Scientist: The target is a phage integrase central domain-containing protein from Orbaceae, possibly a single domain of it: MKQGIDPQVHKAELEQRKQYEIISTFKKVATDWFKVKSSKGLIEITLKGIWNSLELHIFPYIGNSSIFKIKAKDFTKVMEPLRANGKLETIKRLCQRINEIMFML

The starting nanobody, numbered sequentially along its chain: EVKLVESGGGLVQPGGSLRLSCAASGSFSSNSPMGWYRQTPGKQRDLVADIIFDFVPDYGDSVKGRFTISRDNTKNTVYLQMNSLKPEDTAVYYCYGVSRGGRKYWGQGTQVTVSS

Predicted structure:
């Protein structure tokens, strides 16, 4: 007969998880993703373009949001100015980057 | 061969400011992180800040908003501006960098002491 998990260990693990979710902002995860992406042989101007696009279009709106609490509707709202201005290729590239960033989890 | 030379540590009162510098010699890539870790006795080294190129900084949670990292890629030098210093910032600060081949390099460390 195996004993259940110690309630104090379980509580500590739940609090650690909650803190991780709070500090795991979209921008923090994107920074970690960019460190990986920058090591894969892309040239600096391409990498700077990728980062600048996130800084211009994404981070002002959701950069400080917990990545675990962001919903699809939040990305739809972030893309709306680009959609209204016909920037469909920019939206496509940003969605690609966002999917890669979310995959870091 | 890559060598990292830190400077700028010292003793400072709480609420004070200090600026660290770290110059790298040898072949070093701007697309790799350079920055700072710190260590107190008996603990692991913790990230303080690092930066890729001169435009992607990353900060430890306890220093965000108080410390600013910058990088001059033409001089292979990173700078850490430390403002609003607290006693818990007391540590040995190690410059850290990753070479083009992925190998990590560490400086010898500089002591920062925040005390009344």
């Amino acid at each position: 007969m195996k004993q259940g998990i110690d309630p104090q260990v379980h509580k500590a693990e739940l609090e650690q998880r909650k803190q991780y979710e709070i500090i795991s902002t979209f921008k923090k995860v994107a920074t970690d993703w960019f460190k990986v992406k920058s090591s894969k042989g892309l040239i600096e101007i391409t990498l700077k373009g990728i980062w600048n696009s996130l800084e211009l279009h994404i981070f002002p709106y959701i950069g400080n949001s917990s990545i675990f609490k962001i919903k699809a509707k939040d990305f739809t709202k972030v893309m709306e100015p680009l959609r209204a201005n016909g920037k469909l290729e920019t939206i496509k590239r940003l969605c690609q980057r966002i999917n890669e960033i979310m995959f870091m989890l | 061969e890559v060598k990292l030379v830190e400077s700028g540590g010292g003793l400072v009162q709480p609420g004070g400011s200090l600026r660290l510098s770290c110059a790298a010699s040898g072949s070093f890539s701007s697309n790799s992180p350079m920055g700072w870790y710190r260590q107190t006795p008996g603990k692991q080294r913790d990230l303080v800040a690092d930066i890729i190129f001169d435009f992607v900084p990353d900060y430890g949670d306890s220093v965000k908003g108080r410390f600013t990292i910058s990088r001059d890629n033409t001089k292979n030098t990173v700078y850490l501006q430390m403002n609003s210093l607290k006693p818990e910032d007391t540590a040995v600060y190690y410059c850290y960098g990753v070479s083009r081949g992925g190998r990590k390099y560490w400086g010898q460390g500089t002591q920062v002491t925040v005390s009344s």

Colleague: All the complexes are computer models, so every structure and binding outcome is a prediction rather than a measurement.

Scientist: What does S99T do, in the nanobody's CDR3?

Colleague: It makes a poorer predicted binder. S99 has no lasting contact with the target, yet with threonine there the model cannot place the nanobody reliably. The extra methyl group might disturb the loop, but the contacts offer no explanation.

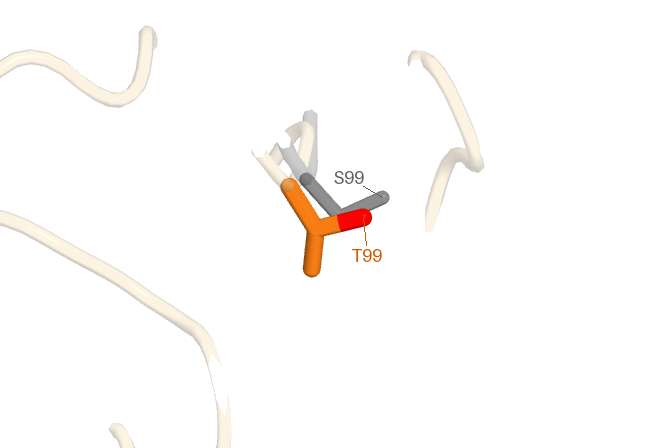
S99T, with the old side chain in gray and the new in orange; target residues, blue in these close-ups, are too distant to appear. Each close-up shows one of several predicted models, with close polar atoms joined by dashes; the discussion ignores those that don't recur across predictions.

Scientist: And N31L, in CDR1?

Colleague: Predicted affinity increases. N31 forms hydrogen bonds with the target's S38, while leucine has no consistent contact. Those bonds appear dispensable, although the contacts don't reveal why leucine does better. This mutant becomes the working design.

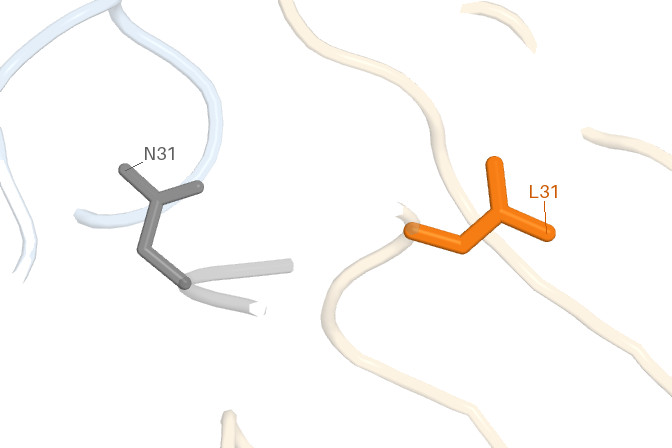
N31L, with no target residue near enough to draw.

Scientist: How does I52R+F55D fare, in CDR2?

Colleague: That is a large predicted loss. I52 rests against the target's F34 and K35, and F55 against its F34, K48 and W51. The mutant has no dependable binding mode. Charged groups probably suit this patch of aromatic rings and lysine stems badly, though either mutation could be responsible.

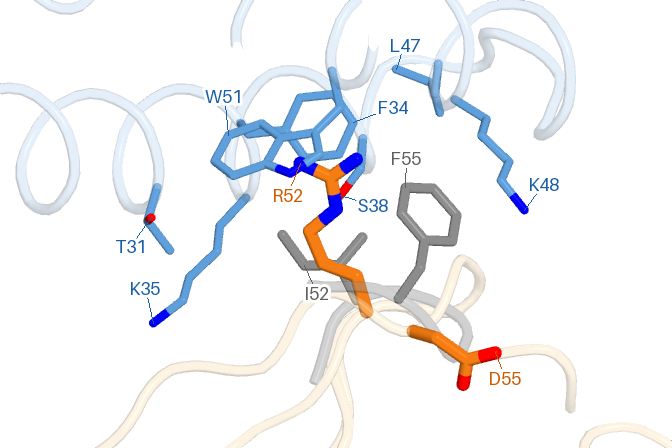
I52R+F55D beside the target's F34, K35, K48 and W51.

Scientist: What about P33Q in CDR1 with D58E in CDR2?

Colleague: Predicted affinity decreases sharply with P33Q+D58E, and no convincing complex emerges. P33 has no stable contact here, but D58 forms salt bridges with the target's K28 and K35 and lies against its T31. Glutamate's longer reach could spoil that geometry, or losing proline could loosen CDR1.

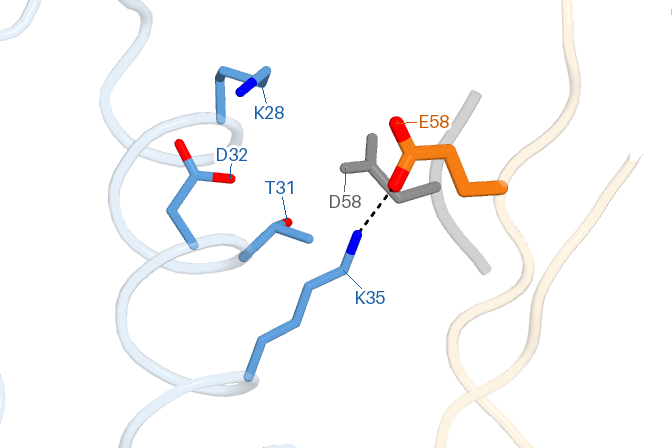
D58E with the target's K28, T31, D32 and K35.

Scientist: Suppose we take F53L+G101N, in CDR2 and CDR3.

Colleague: It is a much poorer predicted binder. F53 lies across the target's E44 and L47, and G101 just brushes its S39. After the change, the nanobody's placement is uncertain. Leucine lacks the ring's flat face and asparagine is less flexible than glycine, so both are plausible causes.

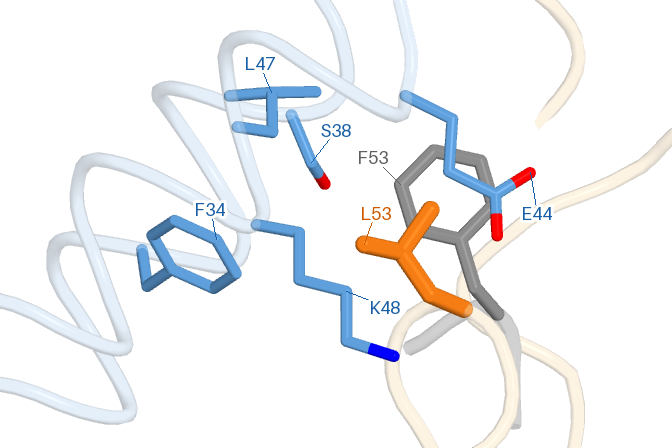
F53L near the target's E44 and L47.

Scientist: And S32Y+G102S, in CDR1 and CDR3?

Colleague: The pair is predicted to be very harmful. S32 only grazes the target's S38, G102 makes no regular contact, and the mutant fails to dock convincingly. Tyrosine may be too bulky so near the target's helix, but its effect can't be separated from the loss of glycine.

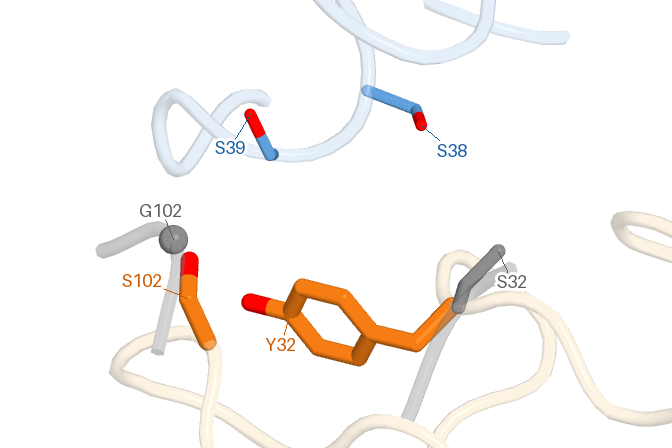
S32Y+G102S with the target's S38 and S39.

Scientist: What happens with S32P+F55T?

Colleague: Predicted affinity falls steeply, with no trustworthy arrangement of the complex. Threonine is probably too small to cover the target's F34, K48 and W51 as F55 does. Proline could also bend CDR1 beside the target's S38, so the blame remains unassigned.

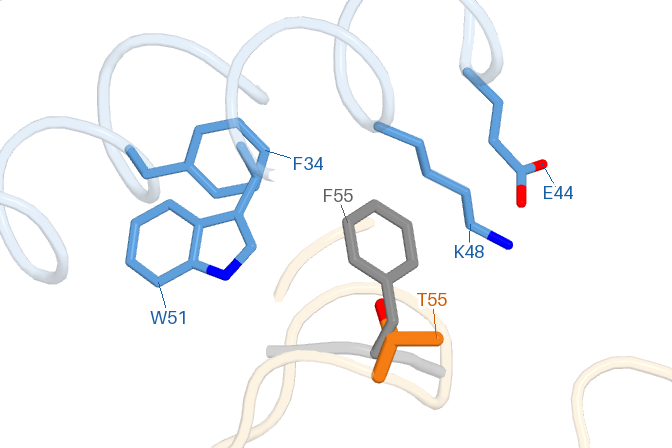
F55T facing the target's F34, K48 and W51.

Scientist: How about D50R+V98D, in CDR2 and CDR3?

Colleague: Predicted affinity is about unchanged. D50's salt bridge to the target's K35 gives way to one from R50 to the target's D32. The arginine also leans on K35 and comes near the like-charged K28. D98 skims K35, where V98 had no steady partner. Elsewhere, the binder's D58 loses its hold on K35, and F53 gains contact with the target's S38. The exchanges seem to cancel, and we keep the N31L design.

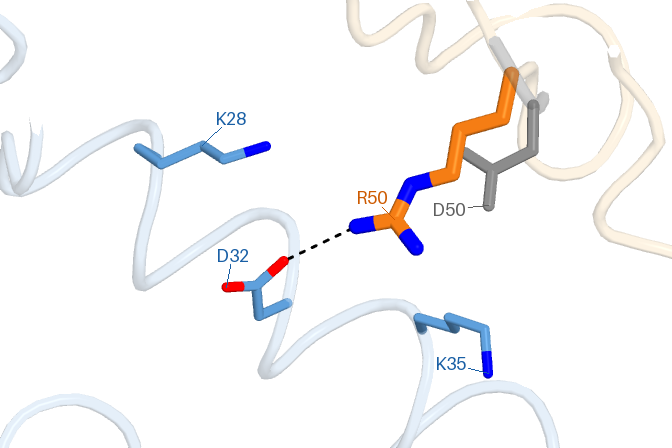
D50R among the target's K28, D32 and K35.

Scientist: What does P33A do by itself?

Colleague: It brings a large predicted loss. P33 has no persistent target contact in the working design, yet the alanine mutant finds no reliable position. I would infer that proline's rigid backbone shapes CDR1. Losing it might also account for the P33Q+D58E result.

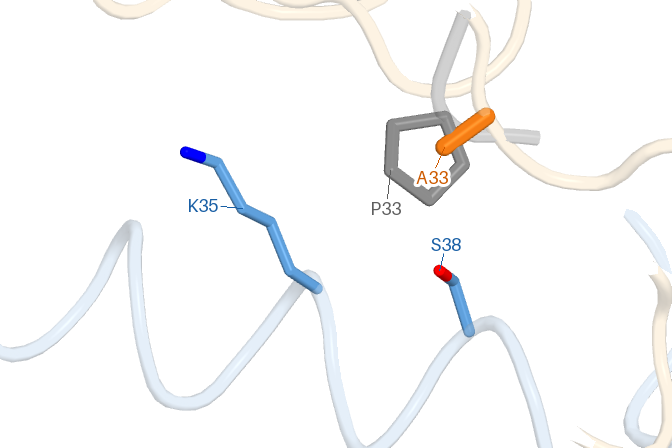
P33A near the target's K35 and S38.

Scientist: And F53Y?

Colleague: That is predicted to be harmless, with no real gain. Tyrosine sits against the target's E44 and L47 just as phenylalanine does, suggesting that the ring does the work and the hydroxyl adds little. We retain F53.

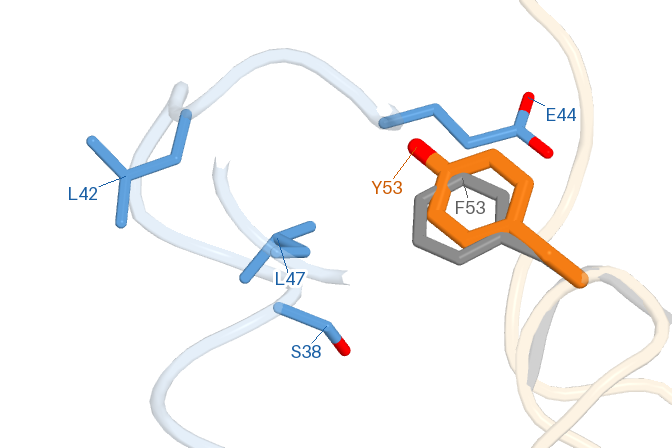
F53Y with the target's S38, L42, E44 and L47.

Scientist: What comes of R100G+G101D, both in CDR3?

Colleague: It is about as good a predicted binder as the working design. R100 touches the target's loop residue G41 and hydrogen-bonds to its backbone, whereas G100 only brushes the target's S39. Position 101 loses its faint contact with S39. A new hydrogen bond from the binder's N73 to the target's E44 may compensate. The pair isn't carried forward.

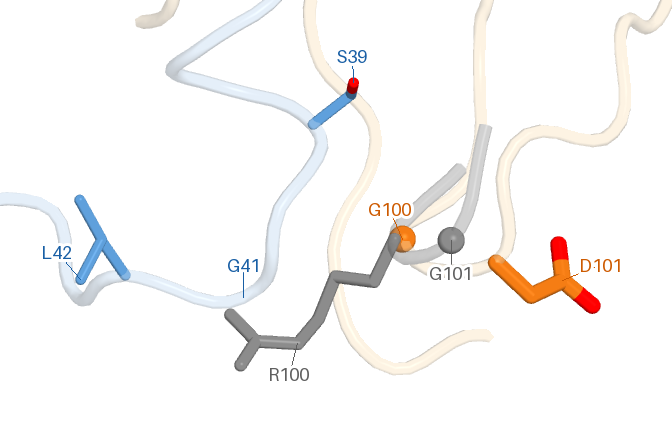
R100G+G101D beside the target's S39, G41 and L42.

Scientist: And I52V+V98R?

Colleague: This one is a predicted gain. Valine keeps isoleucine's contacts with the target's F34 and K35, and neither valine nor arginine at 98 engages the target consistently. The smaller residue at 52 may fit more comfortably, but the contacts don't show which mutation helps. Both join N31L in the working design.

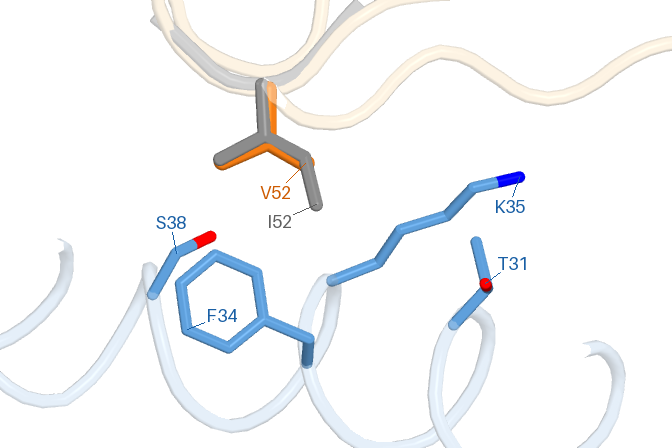
I52V against the target's F34 and K35.

Scientist: Where does S32T+R100K take us?

Colleague: To a better predicted binder. T32 grazes the target's S38, much as serine did. In the preceding design R100 only skims the target's S39, G41 and L42, while K100 settles against G41. Lysine may fit that loop more neatly, though threonine could contribute too. The working design takes both.

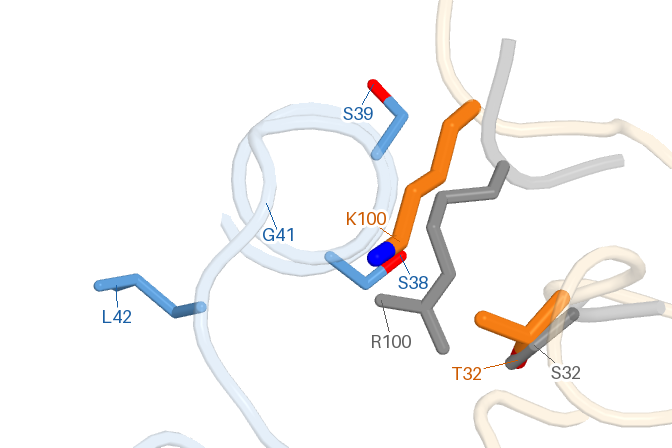
S32T+R100K with the target's S38, S39, G41 and L42.

Scientist: What does V52W do?

Colleague: Predicted affinity decreases greatly. Valine nestles against the target's F34 and K35, but tryptophan leaves the model without a credible complex. The space probably needs a compact side chain, which would also fit the result with arginine here.

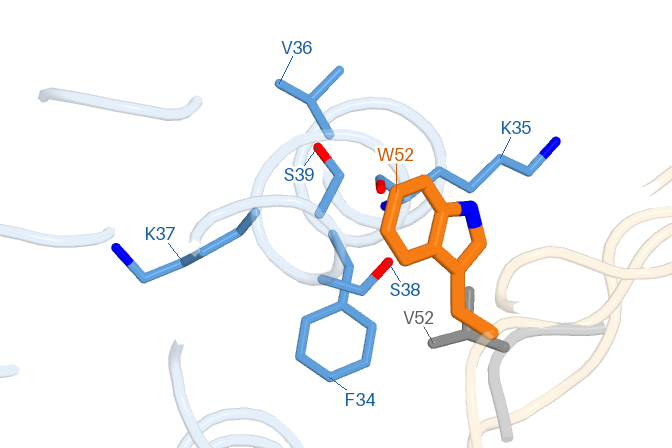
V52W beside the target's F34, K35 and S38.

Scientist: And D54E, in CDR2?

Colleague: It is predicted to be harmful. D54 already sits near the target's negatively charged E44, and glutamate keeps that mismatch. Its greater length might worsen the repulsion or alter the loop between the binder's F53 and F55, but the contacts don't settle it.

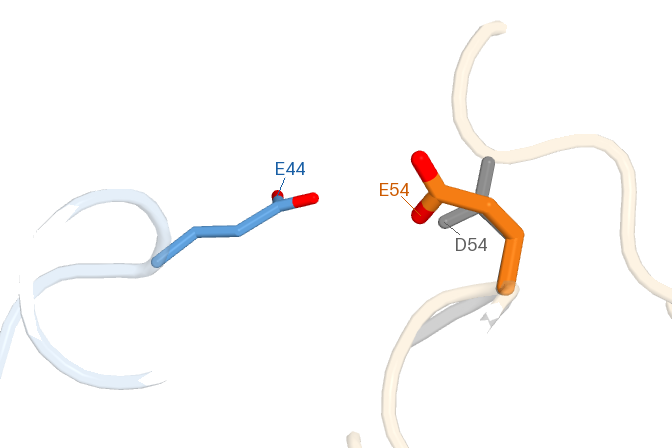
D54E next to the target's E44.

Scientist: What about D54R+V56I, both in CDR2?

Colleague: Together they give a large predicted loss. R54 does form a salt bridge with the target's E44, and I56 keeps valine's contacts with its F34 and W51. The binder's L31 also reaches the target's S38, E44 and L47. However, F55 comes away from F34, K48 and W51. That lost packing probably outweighs the additions, whichever mutation causes it.

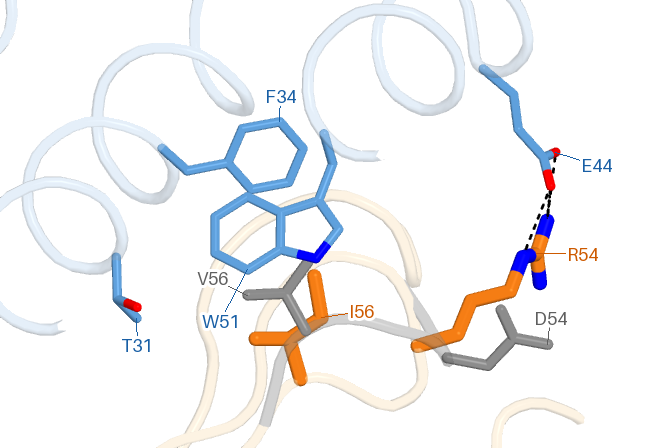
D54R+V56I with the target's F34, E44 and W51.

Scientist: And F53H+V56I?

Colleague: That mutant is a far poorer predicted binder. The more polar histidine keeps contact with the target's E44 but loses L47, while I56 still meets F34 and W51. The binder's T32 and V52 now press on the target's S38, and F55 leaves W51 for L47. Both V56I mutants pull F55 off W51, which makes isoleucine a suspect, but it never appears alone.

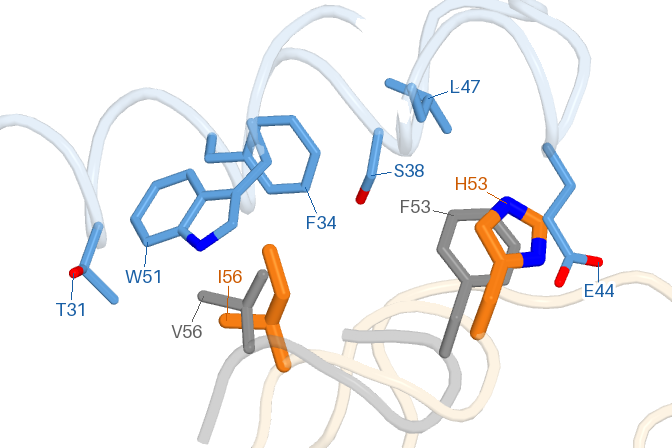
F53H+V56I with the target's F34, E44, L47 and W51.

Scientist: How does T32I fare?

Colleague: It is predicted to be strongly harmful. Isoleucine presses against the target's S38, which threonine only grazes. Meanwhile the binder's P33 loses the contact it now has with the target's K35, and its D61 reaches the target's I23. The extra bulk may tilt the nanobody out of its earlier fit.

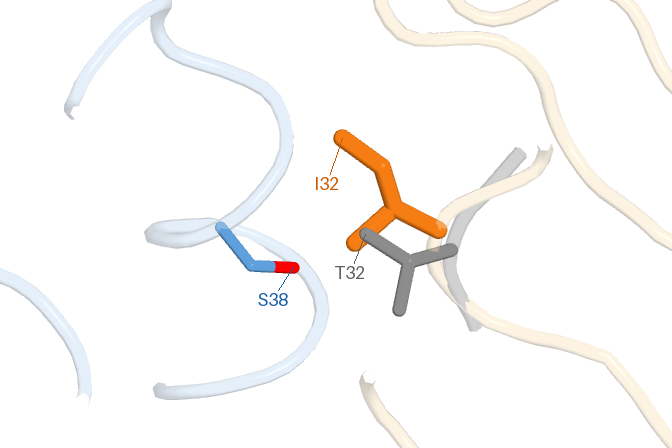
T32I beside the target's S38.

Scientist: And P33R?

Colleague: Predicted affinity drops a long way. Proline lies against the target's K35, and with arginine the binding mode is unresolved. A positive charge beside that lysine could hurt, but alanine and glutamine mutants also fare badly, so losing proline's shape is the more general explanation.

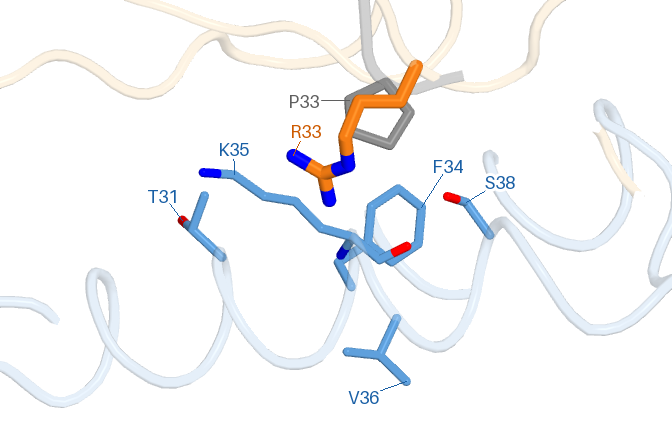
P33R near the target's F34, K35 and S38.

Scientist: Which design comes out best overall?

Colleague: The one carrying N31L+S32T+I52V+V98R+R100K. It is a far better predicted binder than the start, although its modeled interface is only moderately confident.

Its sequence is: EVKLVESGGGLVQPGGSLRLSCAASGSFSSLTPMGWYRQTPGKQRDLVADIVFDFVPDYGDSVKGRFTISRDNTKNTVYLQMNSLKPEDTAVYYCYGRSKGGRKYWGQGTQVTVSS

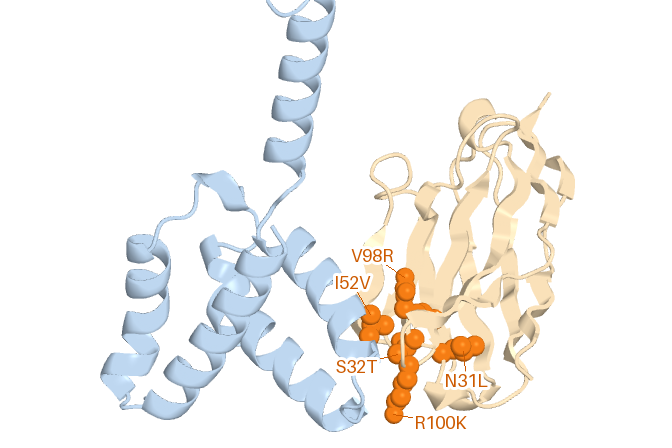
The final complex, with the target in pale blue, the binder in pale orange and the side chains that differ from the start as orange spheres.

Scientist: So what does this target want from a binder?

Colleague: The predictions favor a largely hydrophobic CDR2 laid against the target's helices. That means a compact residue such as valine at 52 against the target's F34 and K35, phenylalanine or tyrosine at 53 over its E44 and L47, and F55 and V56 covering its F34 and W51. Alongside, the binder's D50 pairs with the target's K35, and D58 with both K28 and K35, though D50 can be traded when position 98 changes too.

In CDR1, they favor leucine at 31, a small residue at 32 and proline at 33. In CDR3, they favor keeping S99, with K100 against the target's G41 and R98, each of which arrives only as part of a pair.

They disfavor bulk at 32 or 52, replacing P33, glutamate at 54, and combinations that remove the F55 ring or draw it away from the target's W51. In these models, even a new salt bridge doesn't make up for losing that aromatic packing.